The target is a DNA-binding protein from Aeromonas: MNDKTAPSVGASGLYLVGAVAGVKTDSFRNGEQQIIRHTVGVRITTVDAYGGETSELVEVRLPQAAVDAGLPRQLEGLRGQTLSLPVWVQAYTGKRGAGFALMLDSKQQILGL

The starting design is a 78-residue minibinder: DRALNVSKAELAAMTRAEVKAYLRRLAAWMSKHVPNGPERLDFLGYDGKLAGAVRRVRRGDRLEHEALFADEPPALPQ

A model of the two together, with the target as the first chain:
Amino acid sequence: MNDKTAPSVGASGLYLVGAVAGVKTDSFRNGEQQIIRHTVGVRITTVDAYGGETSELVEVRLPQAAVDAGLPRQLEGLRGQTLSLPVWVQAYTGKRGAGFALMLDSKQQILGL
Amino acid sequence: DRALNVSKAELAAMTRAEVKAYLRRLAAWMSKHVPNGPERLDFLGYDGKLAGAVRRVRRGDRLEHEALFADEPPALPQ
Repeated sequence: MNDKTAPSVGASGLYLVGAVAGVKTDSFRNGEQQIIRHTVGVRITTVDAYGGETSELVEVRLPQAAVDAGLPRQLEGLRGQTLSLPVWVQAYTGKRGAGFALMLDSKQQILGL
Repeated sequence: DRALNVSKAELAAMTRAEVKAYLRRLAAWMSKHVPNGPERLDFLGYDGKLAGAVRRVRRGDRLEHEALFADEPPALPQ
């Protein structure tokens, strides 16, 4: 088994760690344009000292390039598996308040995949 | 907004001091605007090791976010 050089695990950046819950696709209109959004759900579970579990779902938007490369199918096959997803933050302010979106950095490797 | 909307390439190029400044800004933004945001976001360095993080913490009845750094101990109460 001749293998490639070790992959770069040192891509510096921000990561979200959690278990894949699934991928969803939403569509909505903006004027005459239809906008399609692809999102992976990442579940984070916390266990307290008495064994009680709580979990939350965090969403990461997938860029079209990652969708075109087949990432949603890969992620659906990995439901329940913990991954480190490379992300960046798109902060916004607007009429209805402020928030942010986590965006997948499709040029960096998802750790654990 | 602009201080948080750092491109992917800019994130990857940050020095240690820039990472600390960024994580402090992110934690402050999340505390103010997205208190129910993610429990943990990790910043990994080029060696793949944790350089810092933003972690959600409960303060009384509220959720806040704080920046943590691998090369600094947590602040101690005075």

The site is made mostly of beta strands. The binder lays its first strand alongside the target's Gly13 to Leu16, with backbone hydrogen bonds from binder Asp42 to target Tyr15 and from binder Leu44 to target Gly13. Its second helix covers a largely nonpolar patch that includes the target's Val89, Ala91, Ala98 and Phe100. Around the edges, the binder makes polar contacts with the target's Ser12, Glu56 and Asp105.

Every structure and outcome here reflects a computed view of the interface, and none is a laboratory measurement. Each variant makes substitutions in the best binder so far, which I call the parent, and is compared with it.

The first variant changes asparagine 5 to valine, histidine 33 to isoleucine and leucine 44 to tryptophan. Predicted binding after these substitutions is sharply reduced. In the parent, Asn5 hydrogen-bonds to the backbone of target Ala91, His33 rests against target Ala98, and Leu44 lies against target Tyr15. The variant cannot be placed reliably on the target. Valine has no side-chain hydrogen bond to offer and tryptophan may crowd the paired strands, but the blame cannot be divided among the three changes.

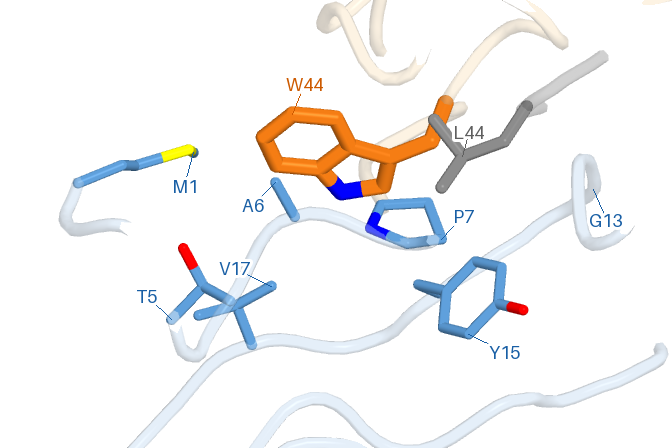
Leucine 44 to tryptophan near target Gly13, Tyr15 and Val17, with the old side chain gray, the new one orange and target residues blue. In every panel, a dashed line is a polar contact in that particular model; the text goes by what most predictions agree on, which may be fewer bonds.

Next comes valine 6 to isoleucine, which I read as a loss for predicted binding. Val6 sits in a binder loop and only grazes target Trp88, while the slightly longer isoleucine makes no lasting contact. So small a difference does not really explain the result.

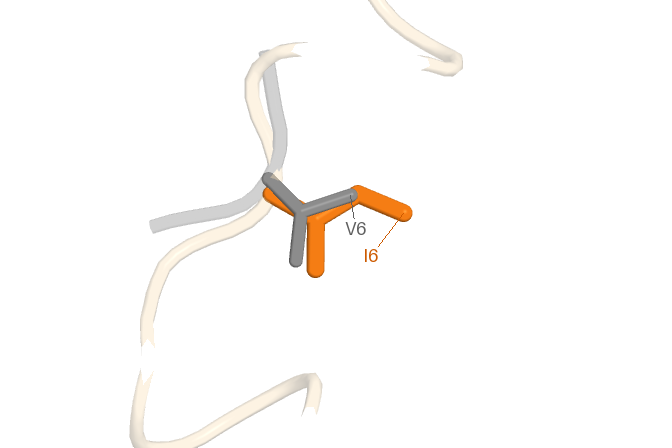
Valine 6 to isoleucine, with no target residue close enough to be drawn.

In the tryptophan 29 to isoleucine variant, modelled recognition of the target is far poorer. Trp29 projects from the binder's second helix and spreads over the target's Ala91, Thr93 and Ala98. Small side chains like these leave room for a broad, flat ring, and isoleucine probably cannot cover the same area. No dependable bound arrangement emerges.

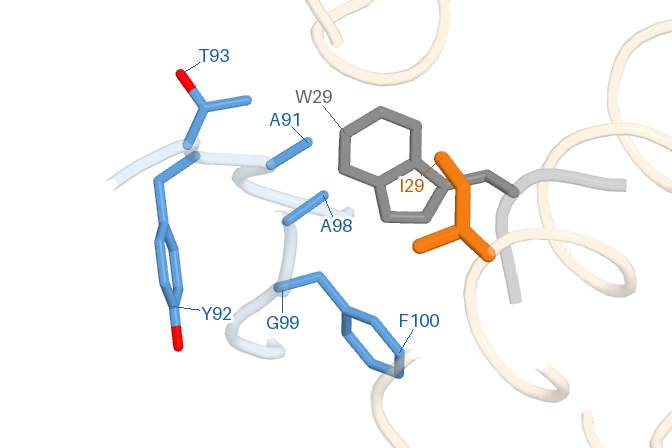
Tryptophan 29 to isoleucine, beside target Ala91, Thr93, Ala98 and Phe100.

Judged against the parent, tryptophan 29 to leucine confers greatly diminished predicted binding. Again the binder finds no convincing placement. Leucine is generally more comfortable in a helix than isoleucine, so the two results together suggest that the missing ring is the problem, and that being hydrophobic is not enough here.

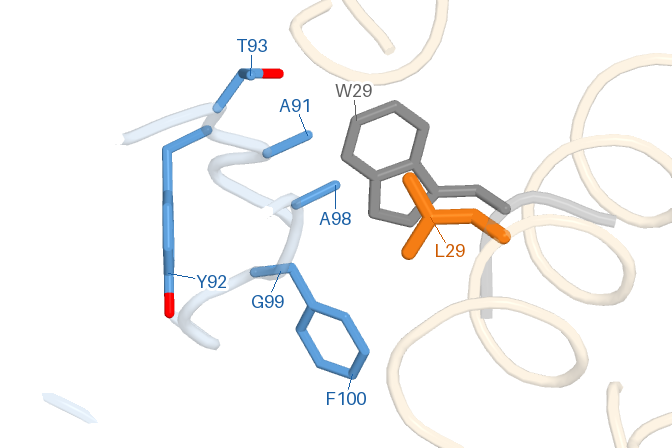
Tryptophan 29 to leucine, with target Ala91 to Thr93 and Ala98 to Phe100.

With proline 38 to tyrosine, the complex is predicted to weaken severely. Pro38 lies in the loop between the binder's second helix and first strand, tucked against target Val58 and Phe100. Proline offers a compact nonpolar surface and also restricts the backbone. Tyrosine may be too bulky or may let the loop change shape, though the variant's structure is too uncertain to tell.

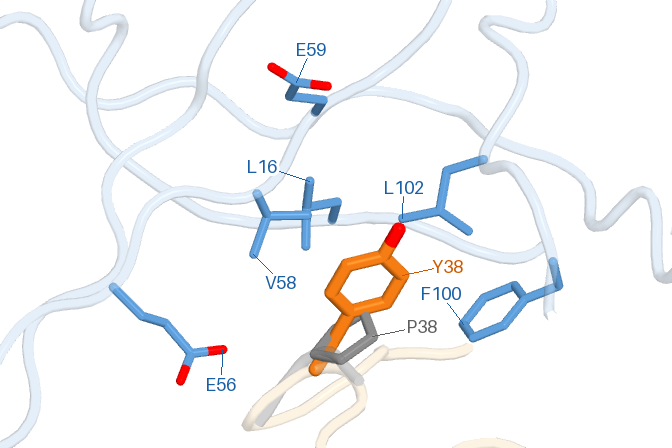
Proline 38 to tyrosine, near target Glu56, Val58 and Phe100.

Computed binding after histidine 33 to methionine is reduced. Methionine still meets target Ala98 from the second helix, as histidine does, but binder Trp29, one turn away, loses its own contact with that alanine. The flexible new side chain may be disturbing its neighbor, a reminder to look beyond the substituted residue.

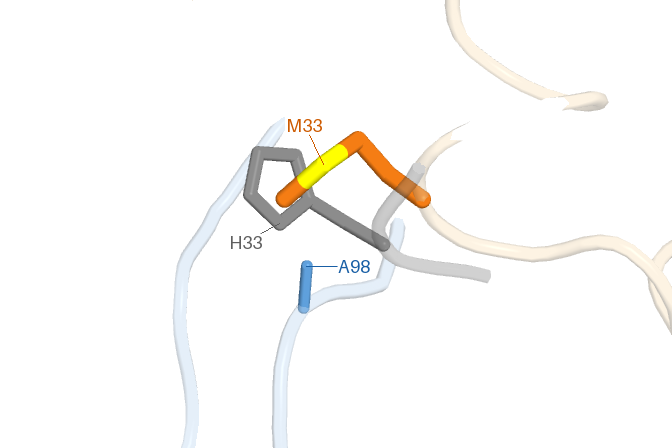
Histidine 33 to methionine, next to target Ala98.

The way I see it, histidine 33 to asparagine is a loss for predicted binding. Asparagine also touches target Ala98, so the contacts leave the drop unexplained. Both methionine and asparagine lack histidine's ring, which may simply fit this spot better.

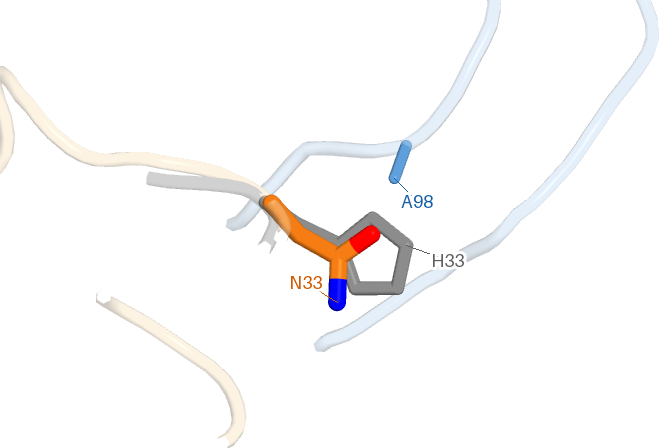
Histidine 33 to asparagine, next to target Ala98.

In the variant combining tryptophan 29 to serine, glutamate 39 to serine and phenylalanine 43 to asparagine, predicted recognition is far poorer. The parent's Trp29 covers the patch around target Ala91, its Glu39 makes a backbone hydrogen bond to target Glu56, and its Phe43 lies over target Gly13 and Leu14. The variant has no trustworthy bound structure. Trading two aromatic rings for small polar groups is a plausible cause, although no single substitution is isolated.

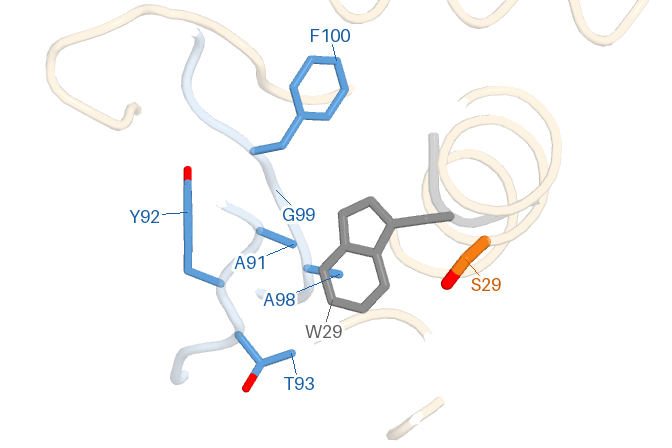
Tryptophan 29 to serine, facing target Ala91, Thr93 and Ala98.

Set against the parent, alanine 12 to glycine, arginine 40 to serine and leucine 63 to tyrosine together confer essentially no change in predicted binding. Position 12, in the first helix, skims target Ser12 either way. On the first strand, Arg40 brushes target Leu16 and Val17, and serine keeps only the light touch on Leu16. Position 63, in the third strand, has no persistent contact before or after. All three seem peripheral, and the parent stays.

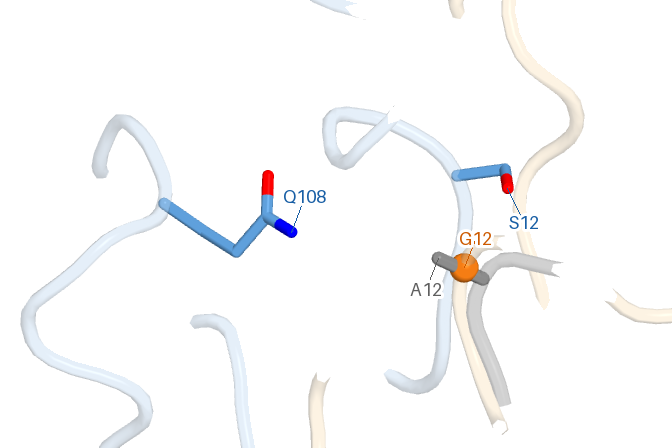
Alanine 12 to glycine, near target Ser12 and Gln108.

Owing to arginine 40 to methionine, the modelled complex weakens greatly. The binder no longer settles into a clear position, even though Arg40 makes only glancing contact with target Leu16 and Val17. Serine is tolerated here in the previous variant, so loss of the positive charge is an unconvincing explanation, and the contacts offer no better one.

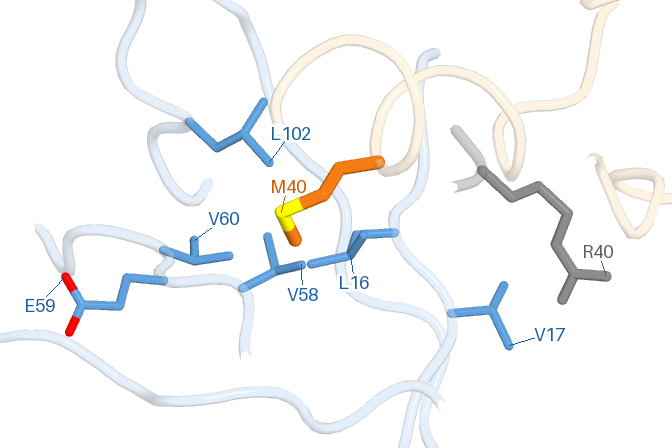
Arginine 40 to methionine, laid onto the parent's pose near target Leu16, Val17 and Val58.

Predicted binding after tyrosine 46 to proline is improved. Tyr46, in the loop just past the binder's first strand, leans on target Ser12, whereas proline hardly reaches it. The salt bridge from binder Lys8 to target Asp105 also disappears. Lost contacts do not explain a gain, but proline may steady the loop in a shape that suits the strand pairing. This variant becomes the parent.

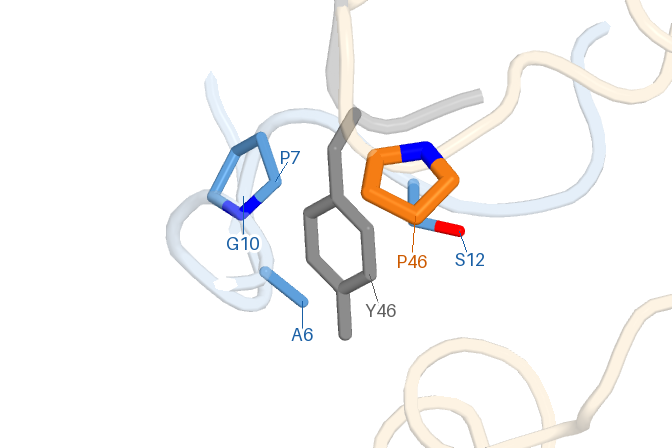
Tyrosine 46 to proline, near target Pro7, Gly10 and Ser12.

Changing leucine 4 to phenylalanine, methionine 30 to leucine and leucine 41 to tyrosine is, as I read it, a heavy loss for computed binding. In the parent, Leu4 sits against target Ala91, Met30 against target Phe100, and Leu41 against target Leu14 and Leu16. The substitutions reshape all of these nonpolar contacts and bring a hydroxyl toward the target's leucines. Any of them could spoil the fit, and there is no reliable complex to show which.

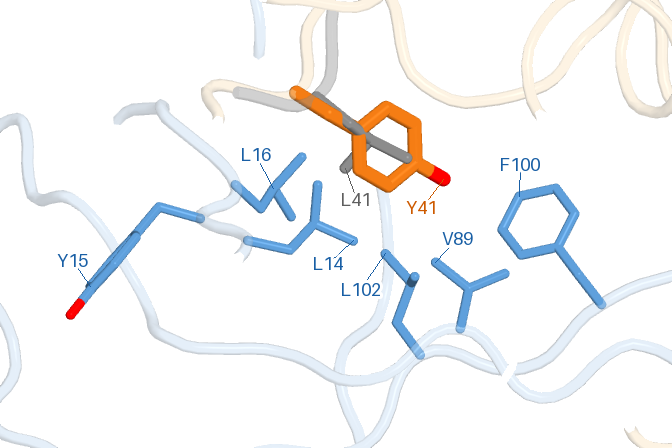
Leucine 41 to tyrosine, among target Leu14, Leu16, Phe100 and Leu102.

In the leucine 44 to tyrosine variant, recognition is predicted to be poorer. Tyrosine keeps the backbone pairing with target Gly13 and still lies against target Tyr15, but the backbone hydrogen bond to target Ser12 is gone. The larger ring may shift the end of the binder's strand. Binder Lys8 regains its salt bridge with target Asp105, which evidently does not make up the difference.

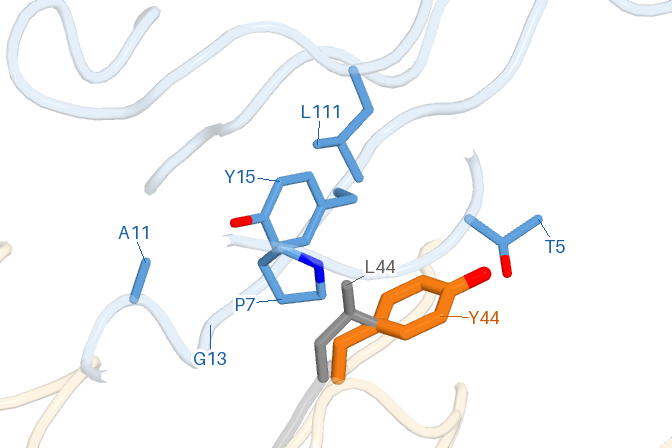
Leucine 44 to tyrosine, near target Ala11, Gly13 and Tyr15.

Compared with the parent, phenylalanine 43 to proline confers much weaker predicted binding. Phe43 covers target Gly13 and Leu14 from between Asp42 and Leu44, the binder residues that pair with the target's backbone. Proline removes the aromatic surface, lacks a backbone NH and fits poorly within a strand, so it probably disrupts this whole segment. The binder's position on the target becomes uncertain.

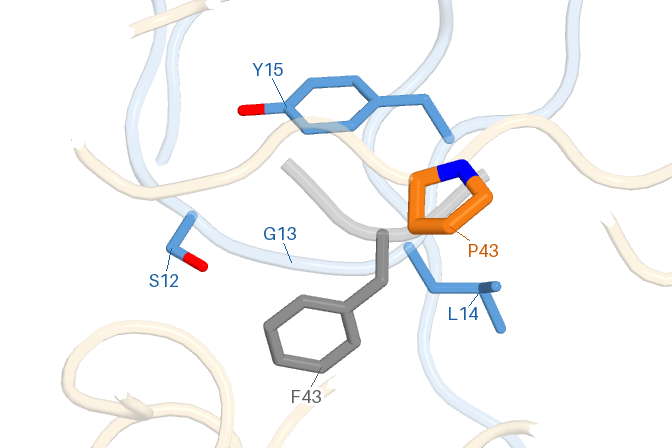
Phenylalanine 43 to proline, alongside target Ser12 to Tyr15.

With asparagine 5 to threonine, histidine 33 to aspartate and leucine 41 to phenylalanine, the complex is expected to weaken drastically. No credible binding arrangement remains. Threonine may not reach the backbone of target Ala91 as asparagine does, aspartate puts a charge beside target Ala98, and phenylalanine may be too large for the space by target Leu14 and Leu16. These possibilities cannot be separated.

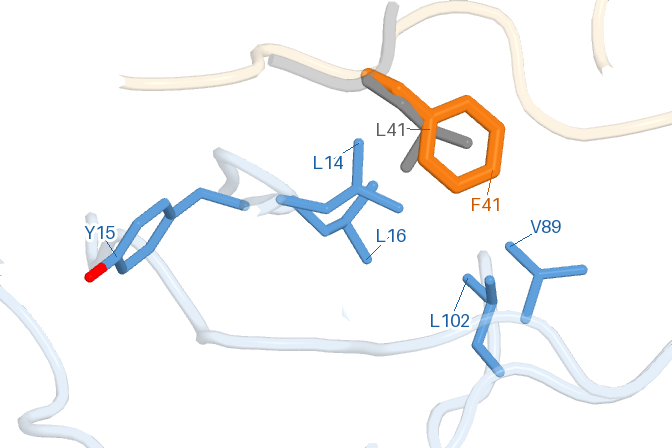
Leucine 41 to phenylalanine, among target Leu14, Leu16, Val89 and Leu102.

Modelled binding after phenylalanine 43 to isoleucine is greatly reduced. The variant has no well-defined placement, although isoleucine is hydrophobic and well suited to strands. That points toward side-chain shape. Target Gly13 has no side chain, and a flat ring can lie over its exposed backbone in a way that neither isoleucine nor proline is likely to match.

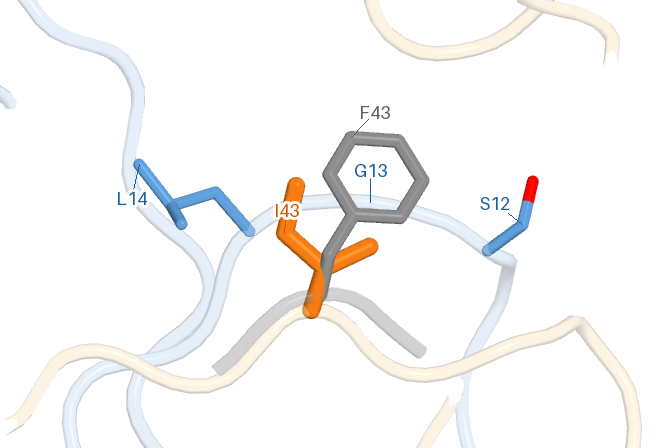
Phenylalanine 43 to isoleucine, beside target Ser12, Gly13 and Leu14.

To my eye, glutamate 39 to serine is a gain for predicted binding. Glu39, in the loop before the binder's first strand, touches target Thr46 and makes a backbone hydrogen bond to target Glu56. Serine gives up the Thr46 contact, keeps the backbone bond and adds a side-chain hydrogen bond to Glu56. Replacing a negative charge with a hydroxyl beside the target's carboxylate plausibly accounts for the gain.

The second helix adjusts too. Binder Trp29 gains contact with target Phe100 as binder Leu26 loses it, and Trp29 no longer touches target Tyr92 or hydrogen-bonds to the backbone of target Gly99. Ser39 is carried forward with Pro46.

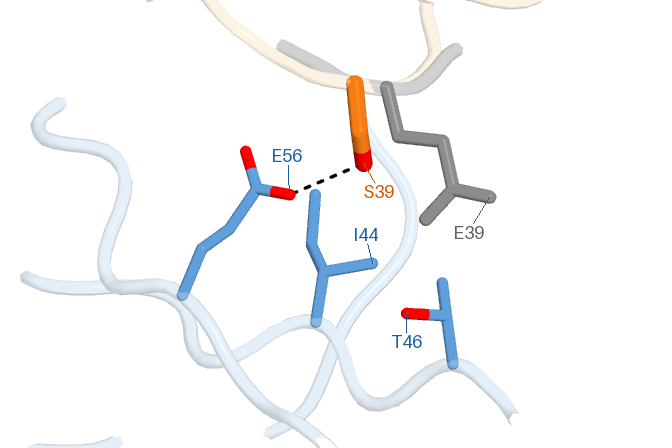
Glutamate 39 to serine, near target Ile44, Thr46 and Glu56.

In the variant with valine 6 to isoleucine, serine 7 to proline and phenylalanine 43 to tyrosine, predicted recognition is better. Val6 grazes target Trp88 and Val89, while isoleucine grazes only Trp88, and position 7 has no stable contact in either form. Tyr43 keeps a ring over target Gly13 but loses the contact with target Leu14. Binder Asn5 also stops resting against target Ala91, though its hydrogen bond remains.

These contacts do not account for the gain. Proline might stiffen the loop leading into the first helix, but no substitution can take the credit, and isoleucine 6 alone is unfavorable in the starting design. All three pass into the new parent.

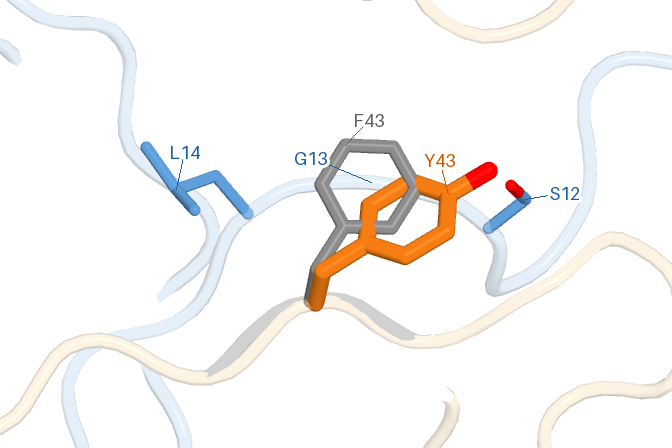
Phenylalanine 43 to tyrosine, beside target Ser12, Gly13 and Leu14.

Judged against that parent, lysine 8 to asparagine, alanine 13 to lysine and proline 46 to leucine confer greatly diminished computed binding. From the first helix, Lys8 reaches along the target's Gly13, Asp105 and Gln108 and hydrogen-bonds to its Tyr15 and the backbone of its Ser12. The shorter asparagine keeps the Gly13 contact and bonds instead to the backbone of target Leu14 and Val87. Binder position 13 makes no lasting contact either way. Leu46 now meets target Leu14, while binder Leu41 loses its hold on that residue. The new contacts may come at the expense of better ones, though the individual effects are unknown.

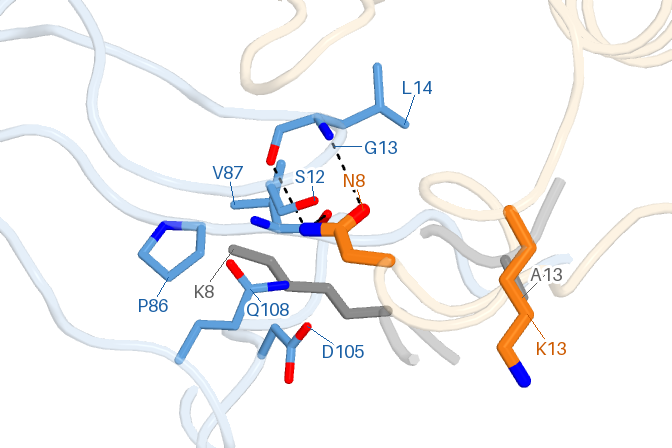
Lysine 8 to asparagine and alanine 13 to lysine, near target Ser12, Leu14, Val87 and Asp105.

The best design of the series therefore carries Ile6, Pro7, Ser39, Tyr43 and Pro46. It has a confidently modelled interface and is predicted to bind far better than the starting design.

Its sequence is: DRALNIPKAELAAMTRAEVKAYLRRLAAWMSKHVPNGPSRLDYLGPDGKLAGAVRRVRRGDRLEHEALFADEPPALPQ

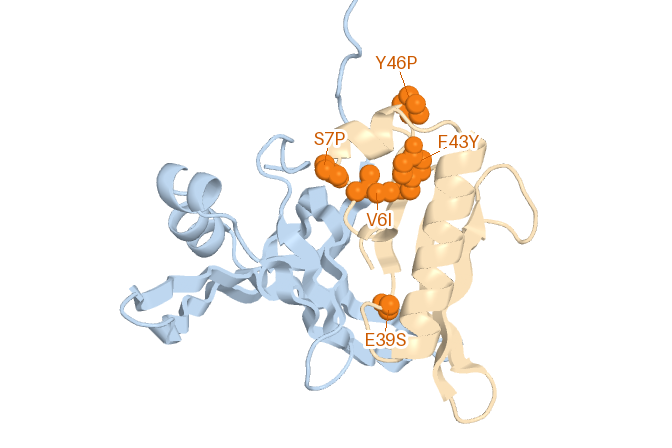
The whole final complex, with the target pale blue, the binder pale orange and the side chains that differ from the start as orange spheres.

Against this target, the predictions favor a binder that pairs a strand with the target's Gly13 to Tyr15, using the backbone at positions 42 and 44. Along that strand, they prefer an aromatic ring at 43 over target Gly13, and leucine over tyrosine at 44. Leucine at 41 fits against the target's Leu14, Leu16 and Leu102, and aromatic replacements fare badly, though they appear only alongside other changes. For the patch around target Ala91, Ala98 and Phe100, the favored binder residues are tryptophan at 29, histidine at 33 and proline at 38, with Leu26, Met30 and Val34 adding nonpolar contact.

At the edges, the predictions favor serine at 39 as a partner for target Glu56, and proline in the loop at 46. The best design also keeps the hydrogen bonds of binder Asn5 and Lys8 and the salt bridge from binder Arg56 to target Glu56, none of them tested alone. The changes they argue against most strongly are removing the aromatic ring at 29 or 43, putting a bulky tyrosine at 38, and placing methionine at 40.